Engineer: The target is an isochorismatase family protein from Filifactor alocis: MKNRIQDAIFLGIDFQERLMQAVYESEKIIKNEMILRELAKYYDVPIMFTEQYPKGLGSTVEVLRQYQTEENTFSKVVFSAYSDIQERVEELHRRTIILSGSETHICVYQTVKDLLKHGYSVMIVSDAVSSRTLENKEIALQQMEKLGATIVSTEMLVFEFLETATSPYFKHFSKLIK

The starting design is a 67-residue minibinder: PSEEEVEEFLADRRQLARMVLDGNKDVLDKAADEIAEFQIKYAKEQGFAVAERLRKIVKEVLEEVKQ

Folding the sequences together gives this model.
């Protein structure tokens, strides 16, 4: 049986310039996304990004671009990312999708519905997702948990990874969390 | 496409236009022209003959965002 590190894909939805200007606590979710990307990098977990209509909504924010490649970044003009990422996710042979990004109640929510319908385990990093309002974020988290997604925090995942693979990385990630 | 499919398509296109205009309030007229042009091209590629309805939708959203 694969553990979390062996079975997960990190998927960041629409961390774009024009969206991050408007979402609730954007600086917090960007910081947490950077922590998640460091985690994926140190444990060799696949990373994927989506961008909604980047011509009009901008590129992924500058501080996250160091984690992007042409092969892991998918542009879309519909809200669910599933059809755009489906082939890559199937090629990776992993069944757990760890989601972050925006907006929680639109692109994140619709993508979660599709992933669950197709039999994936979905974890939503609650302090790395957001919407323009806290109310919409909270409603969406409640609905996604009801649909069968697992709600976690960034810190929960960091310590899960540190425990799963005996690791000299504890000091590194302790600094990032603080 | 059925009338229901057209209405669902247009609702998605309206929401995208709103997201774009909300994020580009400093250049609303330019952003409105660009999103209208894109949506009309995209609609044609997807088999929808709705160019005039899309122009109207973007104009409506533009007026709403200006308020």
């Amino acid at each position: 049986m694969k553990n979390r590190i062996q079975d997960a894909i990190f998927l960041g939805i629409d961390f774009q310039e024009r969206l991050m200007q408007a979402v609730y606590e954007s600086e917090k979710i960007i910081k947490n996304e950077m922590i998640l990307r460091e985690l994926a990098k140190y444990y060799d977990v696949p990373i994927m990004f989506t961008e909604q209509y980047p011509k009009g909504l901008g590129s992924t924010v500058e501080v996250l671009r160091q984690y992007q490649t042409e092969e892991n970044t998918f542009s879309k003009v519909v809200f669910s990312a599933y059809s755009d990422i489906q082939e890559r996710v199937e090629e990776l042979h992993r069944r757990t999708i760890i989601l972050s990004g925006s907006e929680t109640h639109i692109c994140v929510y619709q993508t979660v519905k599709d992933l669950l319908k197709h039999g994936y385990s979905v974890m939503i990093v609650s302090d790395a997702v957001s919407s323009r309002t806290l109310e919409n974020k909270e409603i969406a988290l409640q609905q996604m948990e009801k649909l069968g997604a697992t709600i976690v925090s960034t810190e929960m995942l960091v310590f899960e990874f540190l425990e799963t693979a005996t690791s000299p990385y504890f000091k590194h990630f302790s600094k990032l969390i603080k | 496409p059925s009338e229901e499919e057209v209405e669902e398509f247009l609702a998605d296109r309206r929401q995208l236009a709103r997201m774009v205009l909300d994020g580009n309030k400093d250049v609303l007229d330019k952003a409105a022209d660009e999103i209208a042009e894109f949506q009309i091209k995209y609609a044609k590629e997807q088999g929808f003959a709705v160019a005039e309805r899309l122009r109207k939708i973007v104009k409506e959203v533009l007026e709403e965002v200006k308020q």

Where does it sit?

Analyst: Its first two helices and their connecting loop cover the target's Tyr53, Leu57, Val77 and Phe79, with salt bridges to the target's Arg18 and Arg132. All structures and binding outcomes here are computational estimates, and none has been measured.

Engineer: Consider glycine 23 to lysine. The binder's Gly23, ending helix 1, hydrogen-bonds through its backbone to the target's Arg18. Does the substitution raise, lower, or preserve binding?

Analyst: It lowers predicted binding sharply, leaving no reliable pose. A positive charge may be unwelcome so near that arginine. The starting design remains the incumbent, our best so far.

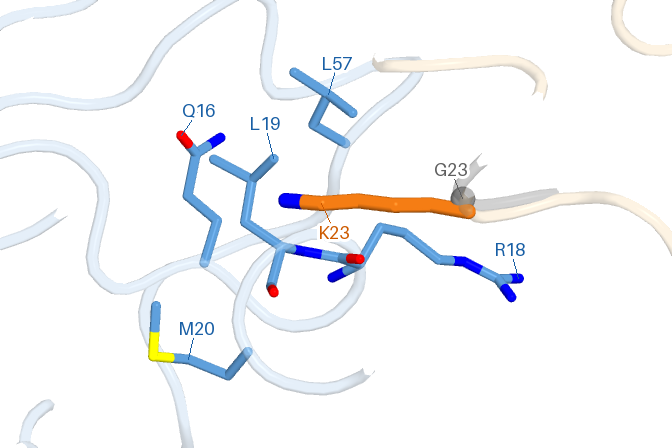
Glycine 23 to lysine, overlaid on the incumbent's pose near the target's Arg18 and Leu57, with the old residue gray, the new orange and the target blue. Each close-up shows one of several predicted models, with close polar atoms joined by dashes; the text follows the consensus of the predictions, so the two can differ.

Engineer: Do arginine 13 to lysine, glycine 23 to aspartate and isoleucine 35 to leucine together cost us anything? Besides Gly23's bond, Arg13 hydrogen-bonds to the target's Val77 backbone, and Ile35 touches its Tyr53.

Analyst: Yes, much predicted binding is lost. The placement becomes uncertain, and no single substitution can be blamed.

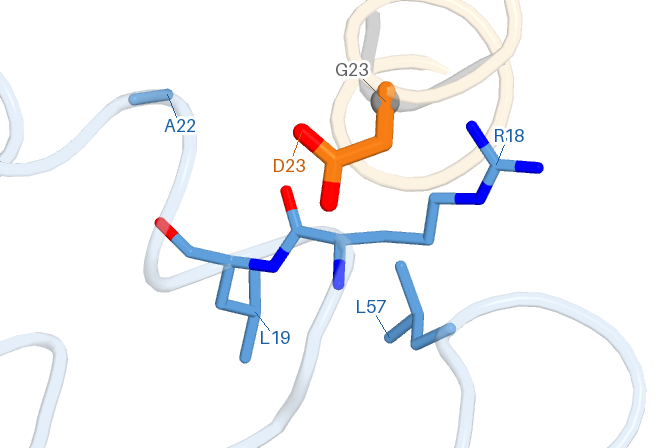
Glycine 23 to aspartate, overlaid on the incumbent's pose near the target's Arg18 and Leu57.

Engineer: Should leucine 16 to aspartate go into affinity maturation? Leu16, in helix 1, rests against the target's Gln52 and Tyr53.

Analyst: No, it seems to undermine predicted binding severely. No dependable pose emerges, probably because burying a charge in place of leucine is costly.

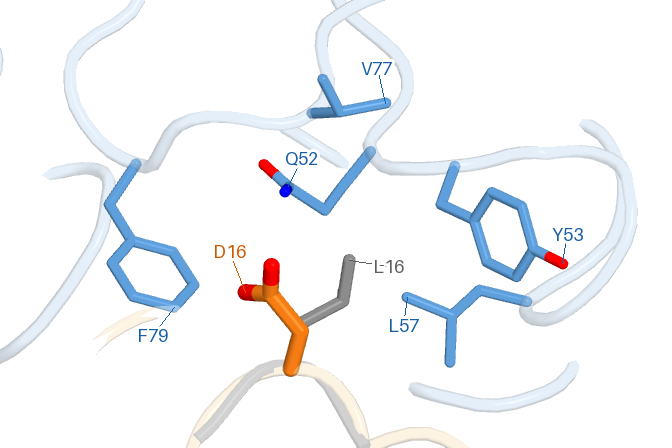
Leucine 16 to aspartate, overlaid on the incumbent's pose near the target's Gln52 and Tyr53.

Engineer: Consider glutamine 15 to valine, glycine 23 to methionine and tyrosine 42 to arginine. The originals contact the target's Phe79, Arg18 and Val77, respectively. Which way does binding go?

Analyst: Far down, in the prediction, with no settled pose. Losing Tyr42's ring could matter, but this trial cannot separate the three.

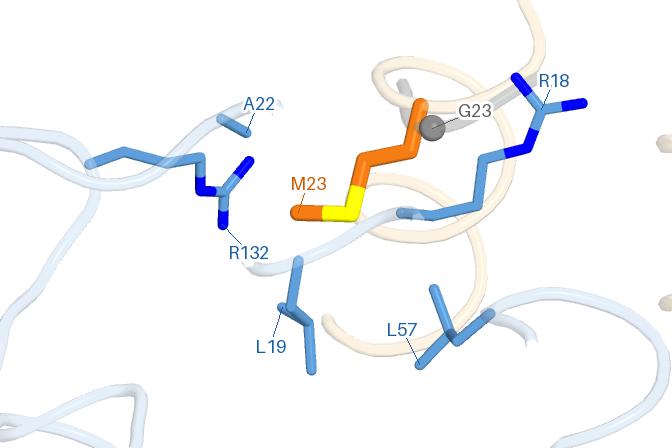
Glycine 23 to methionine, near the target's Arg18, Leu19 and Leu57.

Engineer: Does glutamine 15 to serine, at that contact with the target's Phe79, cost us anything?

Analyst: No cost; predicted binding holds. Serine still touches Phe79. The binder's Asp12 loses that ring, while its Met19 gains the target's Leu57. Glutamine's length appears dispensable, but the incumbent stays.

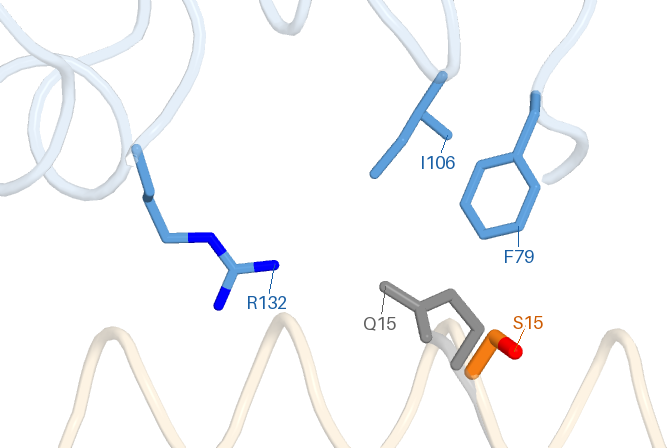
Glutamine 15 to serine, near the target's Phe79.

Engineer: Should leucine 16 to tryptophan go forward, changing the residue against the target's Gln52 and Tyr53?

Analyst: No, predicted binding falls steeply, and the pose is unresolved. Tryptophan is hydrophobic but probably too bulky. With the aspartate result, this suggests both size and polarity matter.

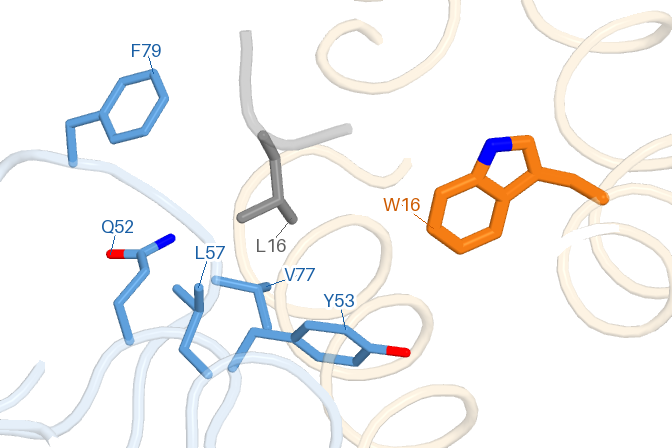
Leucine 16 to tryptophan, overlaid on the incumbent's pose near the target's Gln52 and Tyr53.

Engineer: Consider arginine 13 to tyrosine, where helix 1 hydrogen-bonds to the target's Val77 backbone. What happens to binding?

Analyst: It is predicted to drop greatly, without a trustworthy pose. A rigid ring probably cannot reproduce the reach and hydrogen bonding of arginine.

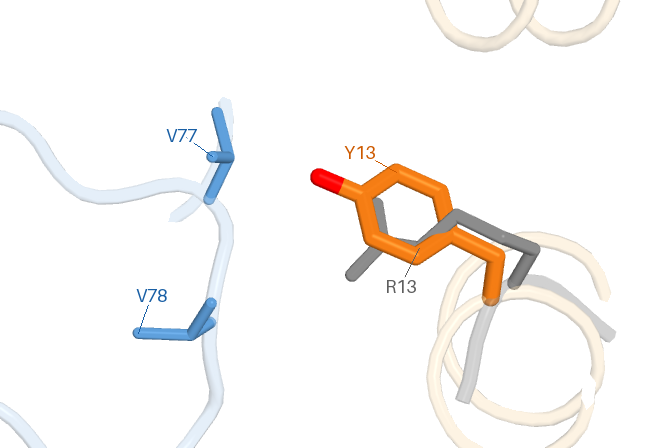
Arginine 13 to tyrosine, near the target's Val77 and Val78.

Engineer: Is there a cost to aspartate 12 to valine, glutamine 15 to glutamate and leucine 16 to isoleucine together? The first two touch the target's Phe79, the third its Gln52 and Tyr53.

Analyst: Yes, a large predicted loss, and no clear docking. Valine and isoleucine branch close to the backbone and suit helices less well, but the cause isn't isolated.

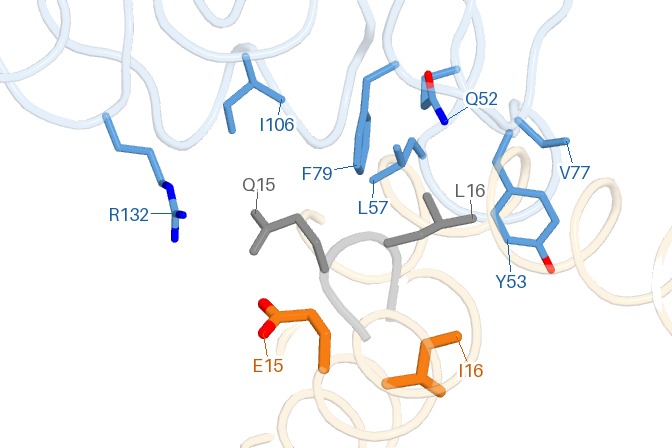
Leucine 16 to isoleucine and glutamine 15 to glutamate, overlaid on the incumbent's pose near the target's Tyr53 and Phe79.

Engineer: Should glycine 23 to glutamate, at the backbone bond to the target's Arg18, go into maturation?

Analyst: No, it seems to weaken modelled binding drastically, leaving the pose in doubt. Both charges have now fared badly alone, perhaps because the target's nearby Leu19 and Leu57 make a poor setting for either.

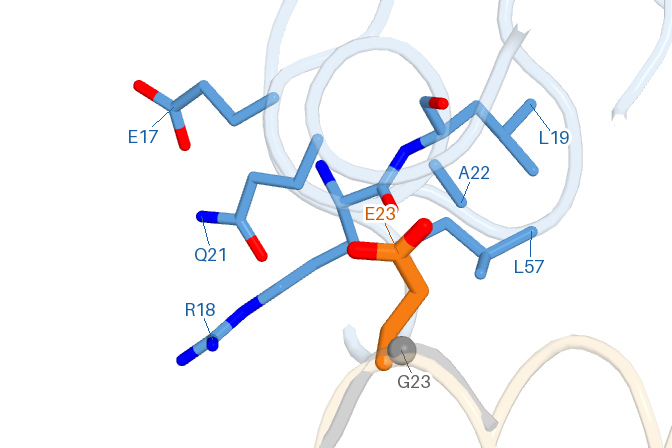
Glycine 23 to glutamate, overlaid on the incumbent's pose near the target's Arg18, Leu19 and Leu57.

Engineer: Consider aspartate 26 to glutamate, glutamate 34 to aspartate and alanine 36 to leucine. Asp26, in the loop, forms a salt bridge with the target's Arg18. Glu34 grazes its Tyr53, and Ala36 has no lasting contact. Higher, lower or unchanged?

Analyst: Much lower, by prediction, with no convincing pose. Every charge is preserved, so geometry may be the trouble, though we cannot say where.

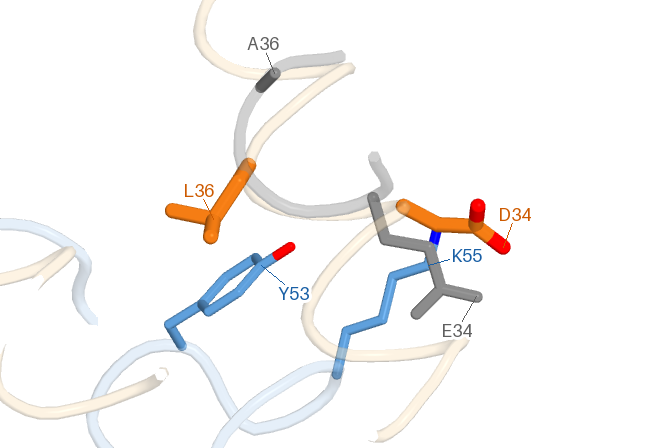
Alanine 36 to leucine and glutamate 34 to aspartate, overlaid on the incumbent's pose near the target's Tyr53 and Lys55.

Engineer: Does valine 20 to alanine cost us anything? Val20, in helix 1, nestles against the target's Tyr53 and Leu57.

Analyst: Yes, predicted binding suffers heavily, and no firm pose remains. Removing two methyl groups probably leaves a gap in the hydrophobic packing.

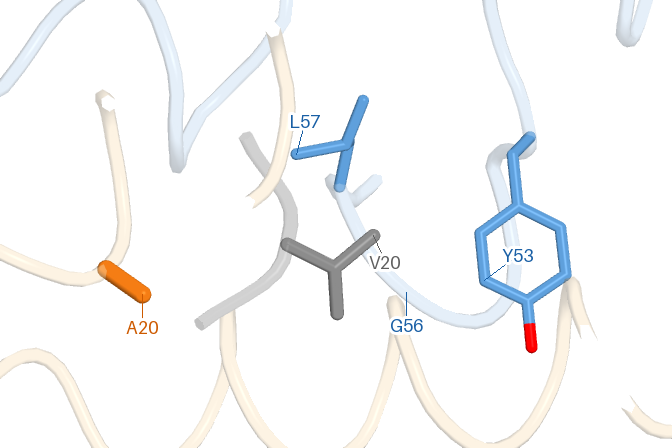
Valine 20 to alanine, overlaid on the incumbent's pose near the target's Tyr53 and Leu57.

Engineer: Should aspartate 22 to glutamate go forward? Asp22 forms the salt bridge with the target's Arg132.

Analyst: Optional; predicted binding seems unaffected. Glutamate keeps the bridge and also lies against Arg132, so either acid apparently serves. We keep aspartate.

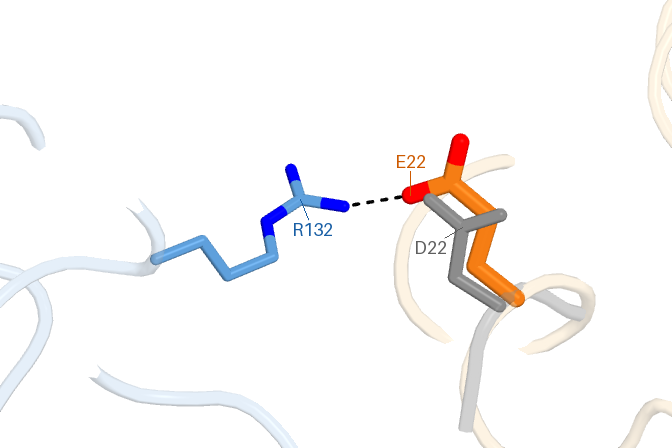
Aspartate 22 to glutamate, beside the target's Arg132.

Engineer: Consider aspartate 12 to asparagine, glycine 23 to glutamine and glutamine 39 to methionine. Asp12 touches the target's Phe79, Gly23 bonds to its Arg18, and Gln39 makes no consistent contact. Do they raise, lower, or preserve binding?

Analyst: They raise predicted binding, and all three enter the incumbent. Asn12 still touches Phe79, and Met39 has no regular partner. Gln23 keeps the backbone bond and reaches the target's Leu57. The binder's Met19 also gains Leu57, and its Glu34 the target's Lys55. An uncharged side chain at 23 may fill useful space, but the credit belongs to the set.

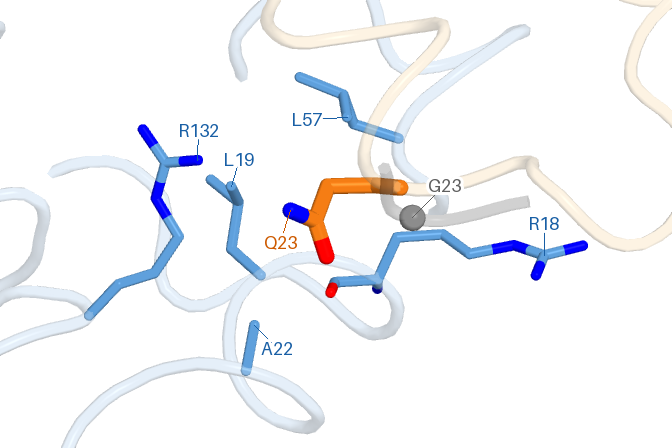
Glycine 23 to glutamine, near the target's Arg18, Leu19 and Leu57.

Engineer: Does phenylalanine 38 to tyrosine cost us anything? Phe38, in helix 2, leans on the target's Tyr53 and Val77.

Analyst: Yes, some predicted binding is lost, so phenylalanine stays. Both contacts persist, and the binder's Tyr42 gains the target's Val78, so the contacts don't explain the decline.

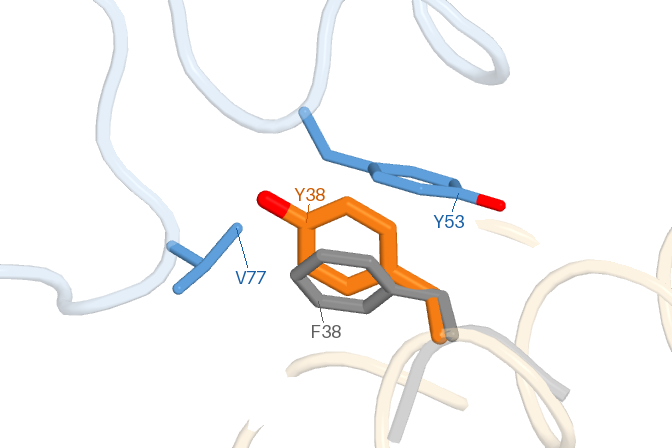
Phenylalanine 38 to tyrosine, beside the target's Tyr53 and Val77.

Engineer: Should isoleucine 35 to tyrosine go into maturation? Ile35, also in helix 2, sits against the target's Tyr53.

Analyst: Yes, it seems to boost predicted binding, and it joins the incumbent. Tyr35 keeps that contact and adds a hydrogen bond from its own backbone to Tyr53. The binder's Met39 now reaches Tyr53 and the target's Val77, and Leu16 gains Val77 while Phe38 loses it. The larger ring may reseat helix 2 more snugly.

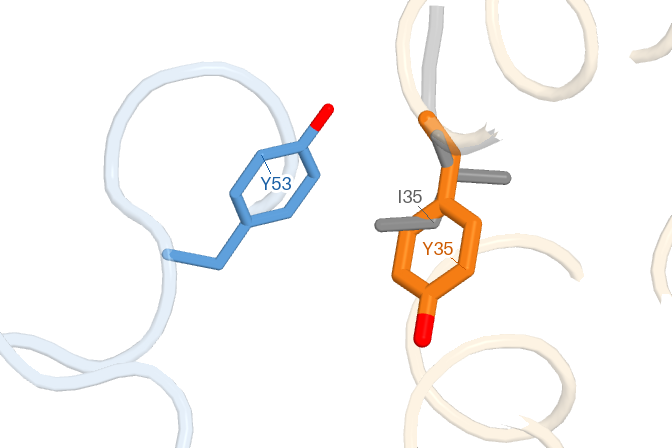
Isoleucine 35 to tyrosine, beside the target's Tyr53.

Engineer: Consider glutamine 23 to leucine. Gln23 has the backbone bond to the target's Arg18 and touches its Leu57. What does binding do?

Analyst: It rises in the prediction, giving a new incumbent. Leu23 loses the bond but contacts the target's Leu19, Leu57 and Arg132. The binder's Asn24 gains packing against Arg18, while its Met19 loses the target's Leu19. Hydrophobic packing seems to outweigh the lost bond, which fits the poor showing of charges here. Methionine was never tried alone, so it settles nothing.

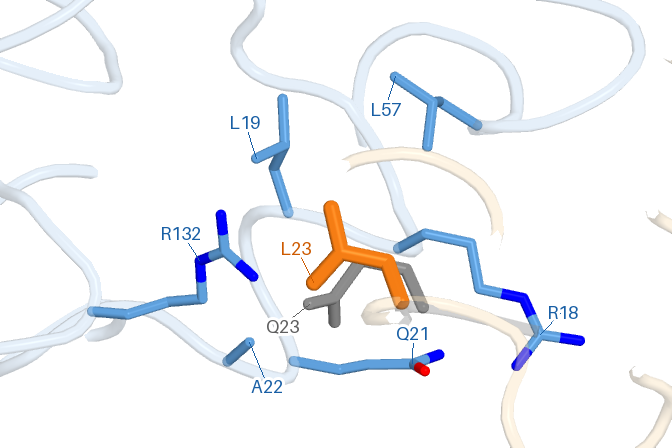
Glutamine 23 to leucine, among the target's Leu19, Leu57 and Arg132.

Engineer: Does glutamine 15 to alanine cost us anything? Gln15 still lies against the target's Phe79.

Analyst: No cost; binding is expected to hold. Like serine, alanine keeps the contact, suggesting a short side chain suffices. The incumbent retains glutamine.

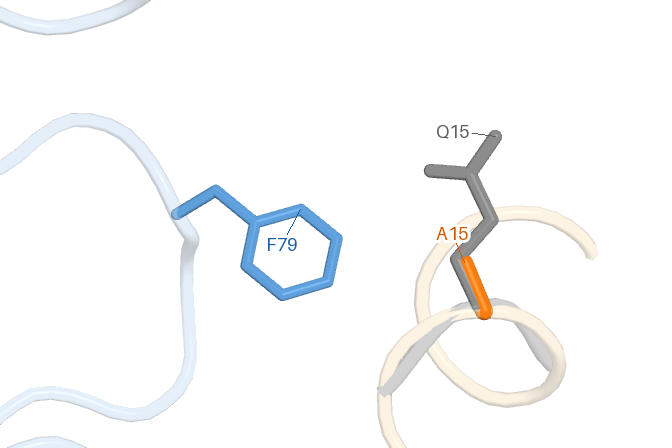
Glutamine 15 to alanine, beside the target's Phe79.

Engineer: Which design comes out best?

Analyst: The one carrying Asn12, Leu23, Tyr35 and Met39: PSEEEVEEFLANRRQLARMVLDLNKDVLDKAADEYAEFMIKYAKEQGFAVAERLRKIVKEVLEEVKQ

It is predicted to bind far better than the starting design, with a confidently modelled interface.

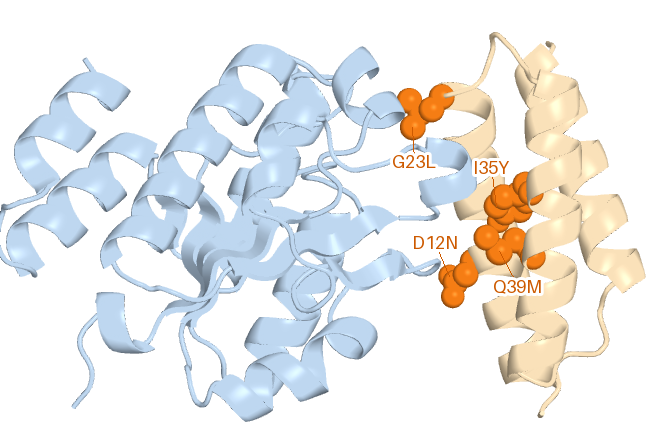
The final complex, with the target pale blue, the binder pale orange and side chains that differ from the start as orange spheres.

Engineer: So what does this target want from a binder?

Analyst: The predictions favor well-fitted hydrophobic side chains bordered by polar contacts. On helix 1, that means Leu16 against the target's Gln52, Val77 and Phe79, Met19 against its Phe79 and Ile106, Val20 against its Tyr53 and Leu57, and Leu23 beside its Leu19 and Leu57. On helix 2, Tyr35, Phe38, Met39 and Tyr42 cover the target's Tyr53 and Val77.

Around these, the binder's Arg13 bonds to the target's Val77 backbone, either acid at 22 pairs with its Arg132, and the binder's Asn24 and Asp26 hold its Arg18. Binder position 15 tolerates small residues. The predictions argue against charge at binder positions 16 and 23, extra bulk at 16, shrinking Val20, and tyrosine at 13 or 38.